How does a small helical protein grip a surface of β-strands on which nonpolar side chains lie among threonines and charged groups? Covering the nonpolar parts is favorable, but any polar group shut away from water needs a new partner. This site belongs to an F5/8 type C domain-containing protein from a Planctomycetota bacterium.

Target sequence: MSGNGCSCEGSPAPAAAPAAATPCGSGAQYTHVVWESLALGANLTVVSLPFSARGANALDFIIMTITASGSIQTAFQAQGSNDDGSSWTNIGSAGQSTAVGYAVMGPITGNGFAKVRLVAVEQLGVTTMFTIVCRLFCG

Starting minibinder, 79 residues: DEEEEEKKLKEKRKVAKAFLKLFMLSDSISADKNEEAFKEYSEMVNDGVEDPEEILSKLEKFIDKPIDRDEFLKILNEE

Predicted starting complex, target first:
């Protein structure tokens, strides 16, 4: 049994709890799925679950509007928090979707926000559906 | 009519799913190709393109990195 019986040295147990992975770990860019095929009802507002933007120096949103029950007008506003979700500040300019299509909202730069969320508002009294990702640029 | 509308919605979701997977696999569409990609997305959704190979063939020109074609097509062929 060659190699068996060596004592393992220098392999202590890991620390108690591992740190949460940051989105900007080993890559220059990270893509977070905000919503996949989310149906938003007439004149409703939806707010995404917050997600970490820790380590990013810029971000944008790719808005893929899939369909609607009529004319499309949906407003989007990104928000950031540096107090772990206790308060939220609008970051960057508002975006809008007015057709089936692919739109880019951003880039939003100079943020130091640990958490980000997206707010979407349907504005024409129709049901709409979209898929949205956030691209985090990690410098 | 309801069945036809559900089929059309499924087709449109498949195109959006393809773009989503493209972003996840390749990290981005090239910035200099964003306007063209926007036009292609809208055309595919409006035309009801549903064949995964056709979707991939239209999207490959926007990719900066090679992707696993078989994996991409397998994902799109799932319901």

All structures and effects come from computation, and none was measured in an experiment. Every mutation is in the binder. Each candidate is made from, and compared with, the best design so far, called the reference.

What happens with Arg13 to Ile, Phe23 to Val and Ser42 to Tyr?

Result: Predicted affinity decreases, and the candidate has no reliable pose. In the reference, Phe23 on helix 1 lies against target Ile62, Tyr102 and Arg135, Arg13 rests on target Met129, and Ser42 on helix 2 hydrogen-bonds to the backbone of target Val100. Valine covers less surface and tyrosine needs far more room than serine, but their effects cannot be separated here.

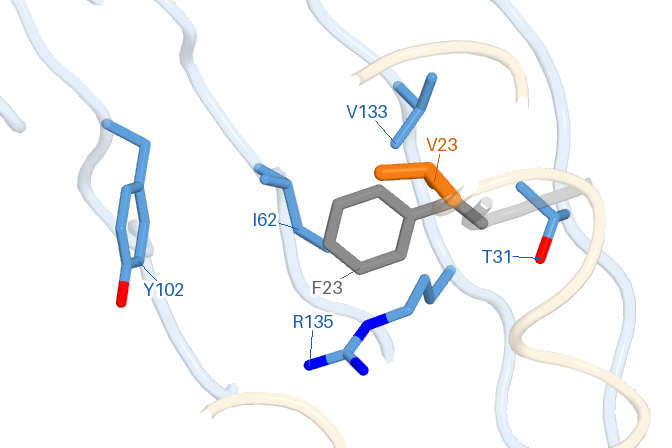
Phe23 to Val near target Ile62, Tyr102 and Arg135, with the old side chain gray, the new one orange and target residues blue. The close-ups each come from a single predicted structure, whose polar contacts are dashed; the text follows the consensus of the predictions, so the two can differ.

How does the binder respond to Phe19 to Tyr, Ile29 to His and Phe38 to Val?

Result: Predicted affinity falls, leaving the placement uncertain. Phe19 ordinarily covers target Met64, Phe38 covers target Gly101 and Tyr102, and loop residue Ile29 only grazes target Arg135. Adding a hydroxyl to one ring and removing the other may weaken nonpolar packing from both helices.

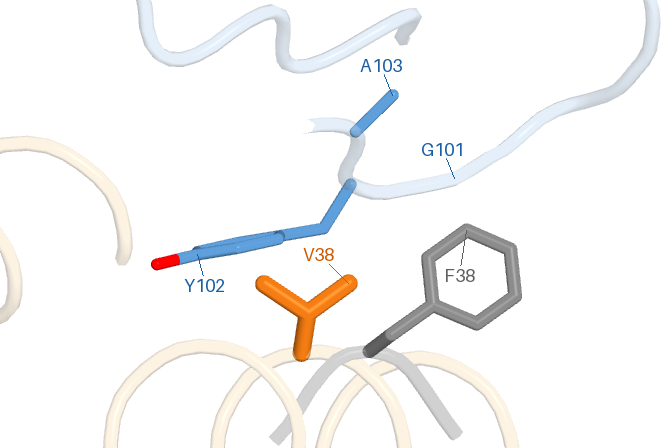
Phe38 to Val, overlaid on the earlier pose, with target Gly101, Tyr102 and Ala103.

What follows from Phe23 to Asp with Asn46 to Phe?

Result: The pair lowers predicted affinity, and no trustworthy complex emerges. Aspartate could in principle pair with target Arg135, but it also brings charge to where Phe23 covered target Ile62, a likely cost. Asn46 only brushed target Val100.

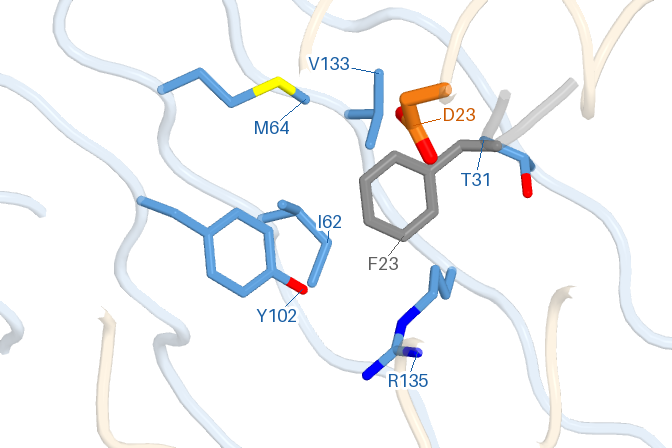
Phe23 to Asp among target Ile62, Tyr102 and Arg135.

What do Leu20 to Lys and Tyr41 to Trp do together?

Result: There is a decrease in predicted affinity, with no dependable pose. Leu20 sits on target Val33, Glu36 and Thr131, so lysine might reach the glutamate but would be a poorer cover for the valine. Tyr41 packs against target Met64, Gly101 and Tyr102 and hydrogen-bonds to the target's Thr65 backbone, an arrangement the larger tryptophan may not reproduce.

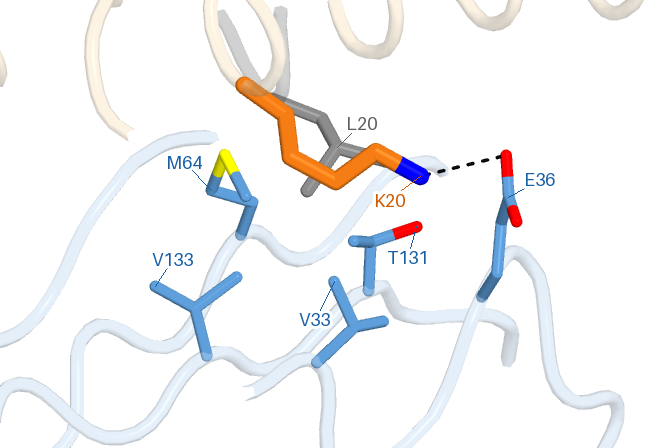
Leu20 to Lys beside target Val33, Glu36 and Thr131.

How do Phe19 to Ile, Leu20 to Arg and Asn46 to Met fare?

Result: Predicted affinity declines, and the model cannot settle the binder in place. Isoleucine may not reach target Met64 as the Phe19 ring does, while arginine again puts charge into Leu20's partly nonpolar niche. Position 46 had little contact to lose.

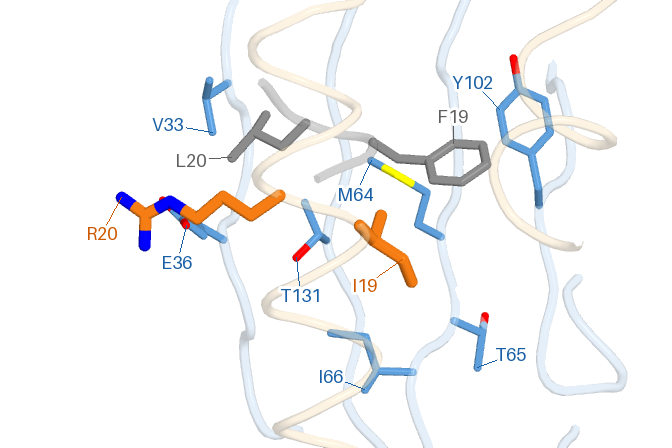
Leu20 to Arg and Phe19 to Ile, overlaid on the earlier pose, near target Val33, Glu36 and Met64.

What is the effect of Leu9 to Met and Ala16 to Leu?

Result: Predicted affinity drops, and the pose is unresolved. On helix 1, Leu9 touches target Thr67 and Met129, and Ala16 meets target Ile66. An alanine in contact implies a close approach, so leucine may push the helix away, although the methionine could also contribute.

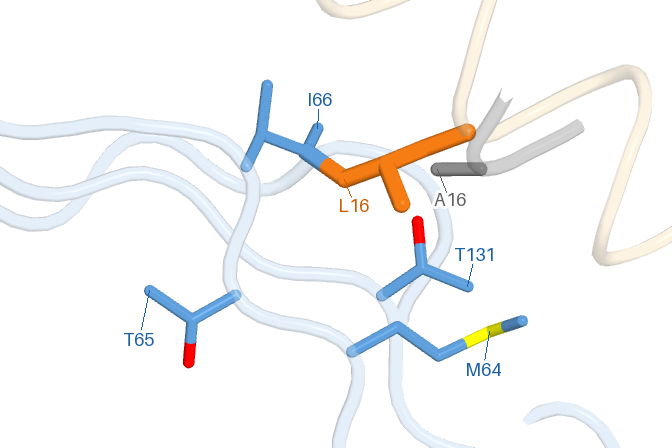
Ala16 to Leu facing target Met64, Ile66 and Thr131.

What comes of Lys12 to Leu, Asp27 to His and Ile29 to Asn?

Result: This candidate has lower predicted affinity and no credible placement. Leucine cannot make Lys12's hydrogen bond to target Thr67, which may matter. The loop residues were marginal contacts, both near target Arg135 and Asp27 also near target Gln29.

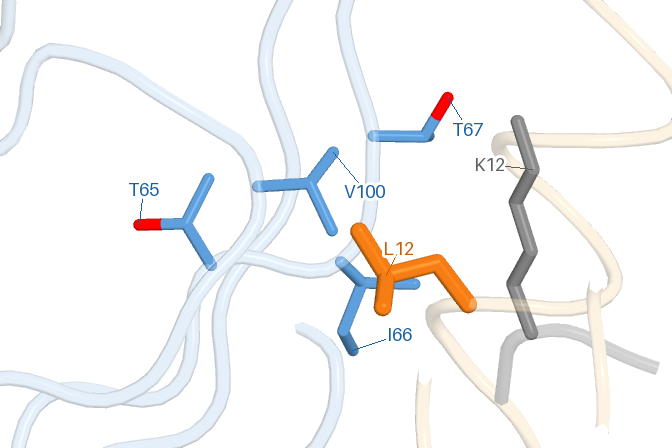
Lys12 to Leu, overlaid on the earlier pose, near target Ile66 and Thr67.

What happens with Leu20 to Ala, Asp27 to Pro and Tyr41 to Trp?

Result: Predicted affinity decreases, without a clear binding geometry. Alanine would leave much of Leu20's space over target Val33 and Thr131 empty, and tryptophan again replaces the hydrogen-bonded tyrosine. Either could obscure what proline does in the loop.

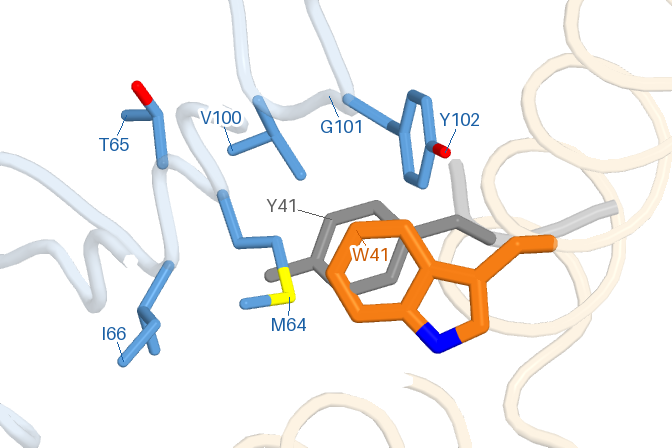
Tyr41 to Trp, overlaid on the earlier pose, with target Met64, Thr65, Gly101 and Tyr102.

How does the combination of Arg13 to Ile, Phe23 to Val and Asp27 to Pro behave?

Result: Predicted affinity increases, and all three mutations enter the reference. Ile13 retains the contact with target Met129, a good nonpolar match, while Val23 keeps only target Ile62. Pro27 lies against target Gln29 and hydrogen-bonds to it through the binder's backbone, perhaps helped by a stiffer loop. Tyr41 loses its hydrogen bond to target Thr65. The first candidate shared the isoleucine and valine, so the difference lies in having Pro27, lacking Tyr42, or both.

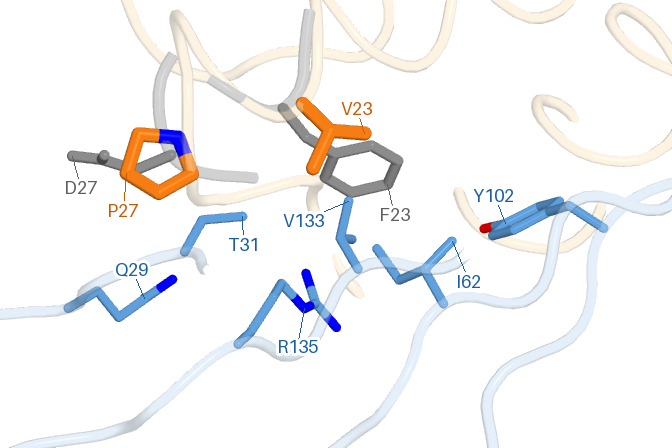
Phe23 to Val and Asp27 to Pro with target Gln29, Ile62 and Arg135.

What do Phe19 to Leu, Ala37 to Ser and Ser42 to Arg produce?

Result: Predicted affinity falls sharply, and no pose is reliable. Phe19 now spans target Met64 and Tyr102, which leucine may be too small to do. Ala37 had no consistent contact, though serine is less favorable in a helix, and Ser42 only skimmed target Val100 and Gly101.

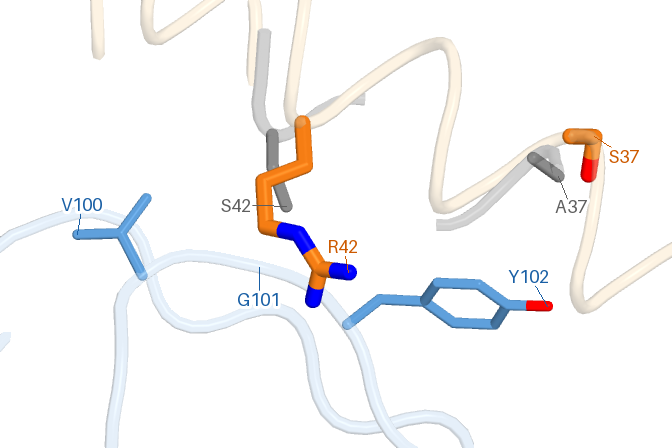
Ser42 to Arg and Ala37 to Ser, overlaid on the earlier pose, near target Val100, Gly101 and Tyr102.

What is the outcome of Lys12 to Asp, Phe19 to Tyr and Pro27 to Leu?

Result: A large decrease in predicted affinity accompanies an uncertain placement. The charge reverses at Lys12, which lightly touched target Ile66 and Thr67. Phe19 gains a hydroxyl that may lack a partner, and the loop loses the proline that met target Gln29. Any of these could be responsible.

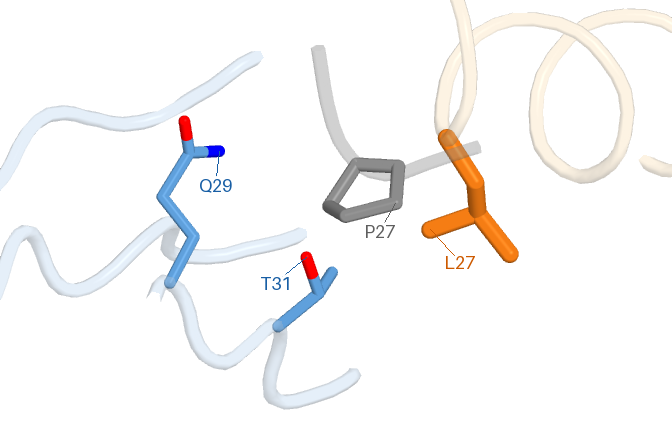
Pro27 to Leu, overlaid on the earlier pose, beside target Gln29 and Thr31.

What about Val15 to Met, Ser26 to Asp and Asn34 to Met?

Result: Predicted affinity rises, making this the reference. The mutated sites explain little: positions 15 and 26 have no steady contact before or after, and Met34 newly grazes target Arg135. Elsewhere, binder Met24 moves from target Thr31 and Val33 onto Ile62, Met64 and Val133, while Pro27 loses its hydrogen bond. Seating a flexible nonpolar side chain on that hydrophobic patch may account for the gain.

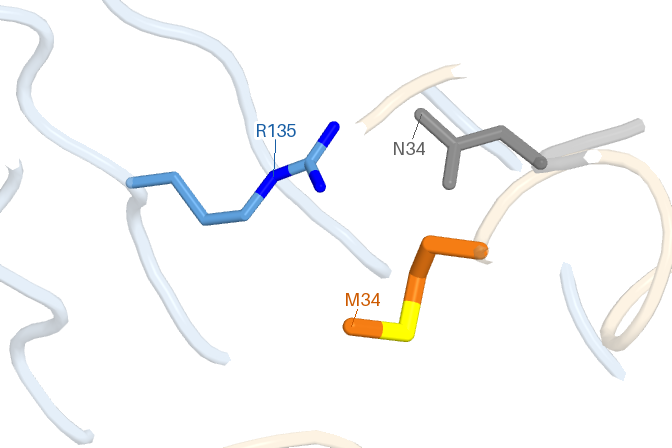
Asn34 to Met near target Arg135, with the old binder overlaid on the new pose.

How do Ala16 to Gly and Glu35 to Lys affect the binder?

Result: Predicted affinity is much lower, with no convincing complex. Glycine removes the methyl group resting on target Met64 and Ile66 and tends to loosen helices. Glu35 only brushed target Val104, but a lysine there might be repelled by the nearby target Arg135.

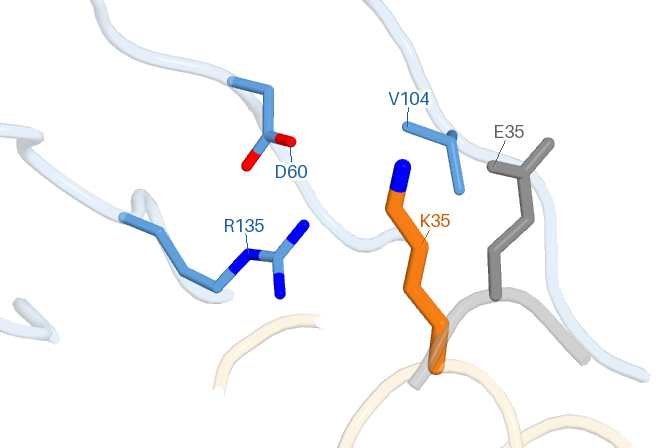
Glu35 to Lys with target Asp60, Val104 and Arg135.

What follows from Lys21 to Arg, Ser28 to Asn and Glu60 to Asn?

Result: The candidate gains predicted affinity and becomes the reference, with all three mutations. Lys21 had no lasting contact, whereas Arg21 forms a salt bridge with target Glu36, plausibly because its broad guanidinium group suits a carboxylate. Loop position 28 and position 60 on helix 3 still make no steady contact. Binder Phe38 also reaches target Met64, while Val45 leaves target Val100, so the bridge may not be the whole explanation.

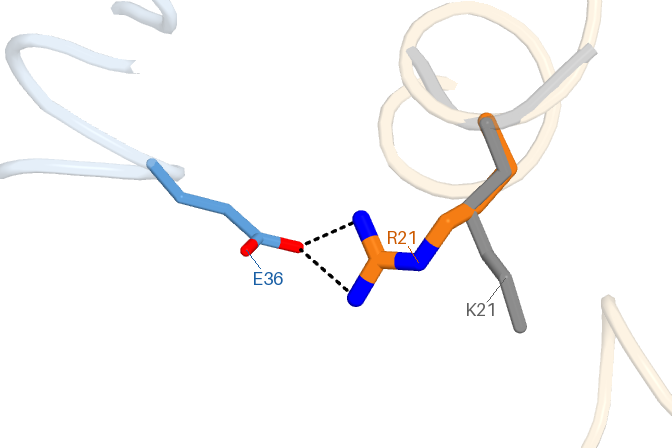
Lys21 to Arg opposite target Glu36.

What happens with Ile13 to Ala, Glu35 to Asn and Tyr41 to Asp?

Result: Predicted affinity drops steeply, and the pose is indeterminate. Each replaced residue packed against the target: Ile13 on Met129, Glu35 on Tyr102, and Tyr41 on Met64 and Gly101. All the replacements are smaller, and aspartate adds a charge that is probably costly on this nonpolar surface.

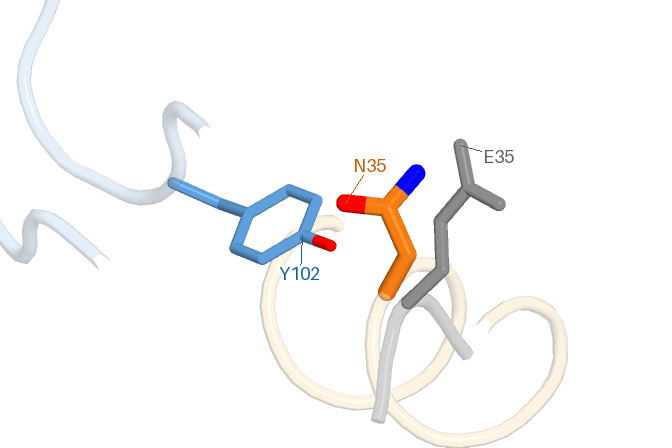
Glu35 to Asn, overlaid on the earlier pose, beside target Tyr102.

How do Lys17 to Asn, Arg21 to Tyr and Glu35 to Thr perform?

Result: The loss of predicted affinity is large, and no placement can be trusted. The first two remove positive charges near target Glu36, which Lys17 grazed and Arg21 bridged. Threonine may also be too short to rest on target Tyr102 as Glu35 does.

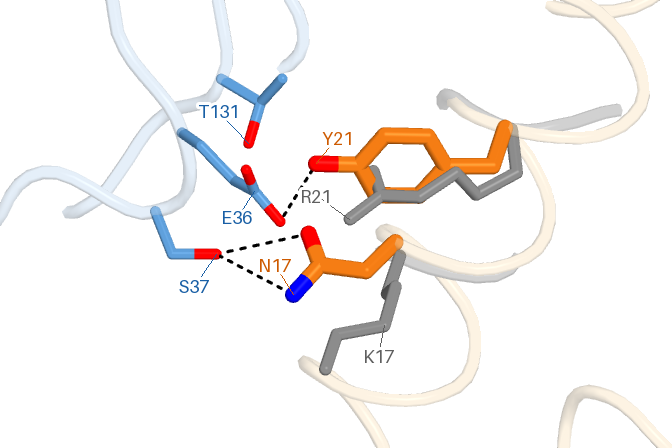
Lys17 to Asn and Arg21 to Tyr near target Glu36, Ser37 and Thr131.

What is the effect of Ala31 to Asp with Ser42 to Arg?

Result: Predicted affinity increases, and the reference takes both mutations. Ala31 on helix 2 had no stable contact, but Asp31 forms a salt bridge with target Arg135. Arg42 lies against target Val100, which serine only skimmed, presumably using its long aliphatic stem. Binder Val45 returns to that valine, and Met34 settles on target Tyr102. The earlier loss with Arg42 therefore probably reflects its companion mutations or the different reference.

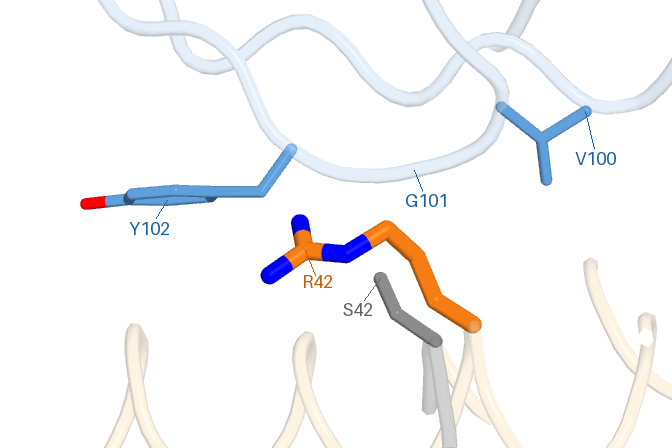
Ser42 to Arg beside target Val100, Gly101 and Tyr102.

What do Ala16 to Gly and Met24 to Glu bring?

Result: Predicted affinity decreases greatly, leaving no well-defined pose. Glutamate would bury a charge where Met24 covers target Ile62, Met64, Thr131 and Val133. Glycine again removes Ala16's packing, so the loss cannot be assigned to one mutation.

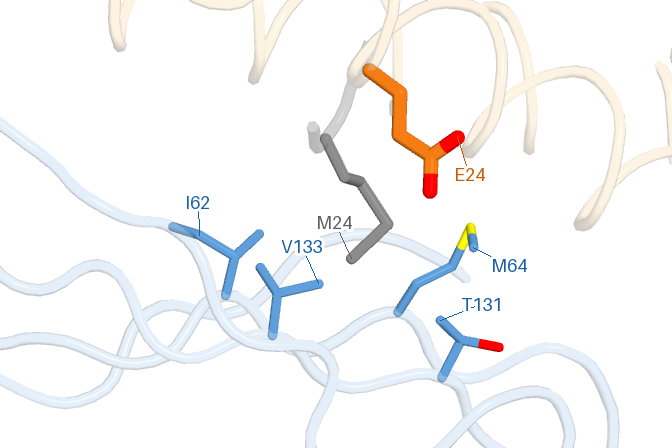
Met24 to Glu, overlaid on the earlier pose, among target Ile62, Met64, Thr131 and Val133.

The best design overall is the reference that gained Asp31 and Arg42. It has a confidently modelled interface and a far higher predicted affinity than the start.

Final sequence: DEEEEEKKLKEKIKMAKAFLRLVMLDPNISDDKMEEAFKEYREMVNDGVEDPEEILSKLNKFIDKPIDRDEFLKILNEE

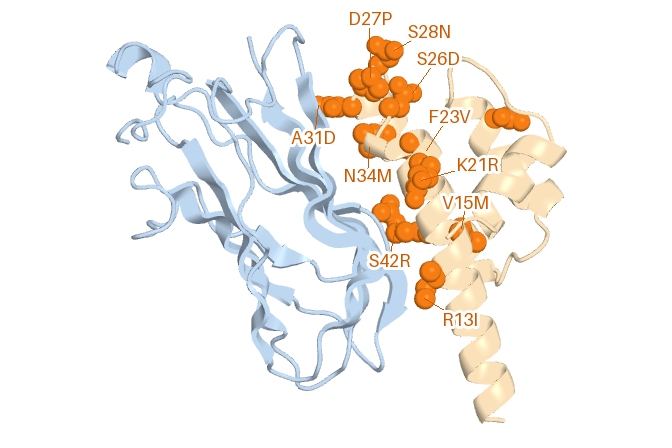
The final complex, with the target pale blue, the binder pale orange and side chains that differ from the start as orange spheres.

For this target, the predictions favor a nonpolar center with matched charges at its edges. On binder helix 1, Ala16, Phe19 and Met24 gather around target Met64, with Met24 extending to Ile62 and Val133. Binder Leu9 and Ile13 cover target Met129, Leu20 meets target Glu36 and Thr131, and Leu25 covers target Thr31 and Val33. On helix 2, aromatic Phe38 and Tyr41 also meet target Met64, the long side chains of Met34 and Glu35 join Phe38 on target Tyr102, and Arg42 and Val45 rest on target Val100. The favored polar pairings are binder Arg21 with target Glu36, binder Asp31 with target Arg135, and binder Lys12 with target Thr67.

The predictions argue against charge at binder positions 20, 23, 24 and 41, against enlarging or removing the methyl group of Ala16, and against replacing Phe19, Glu35 or Tyr41 with the residues tried. Because every candidate combines mutations, these preferences are inferences for any single position.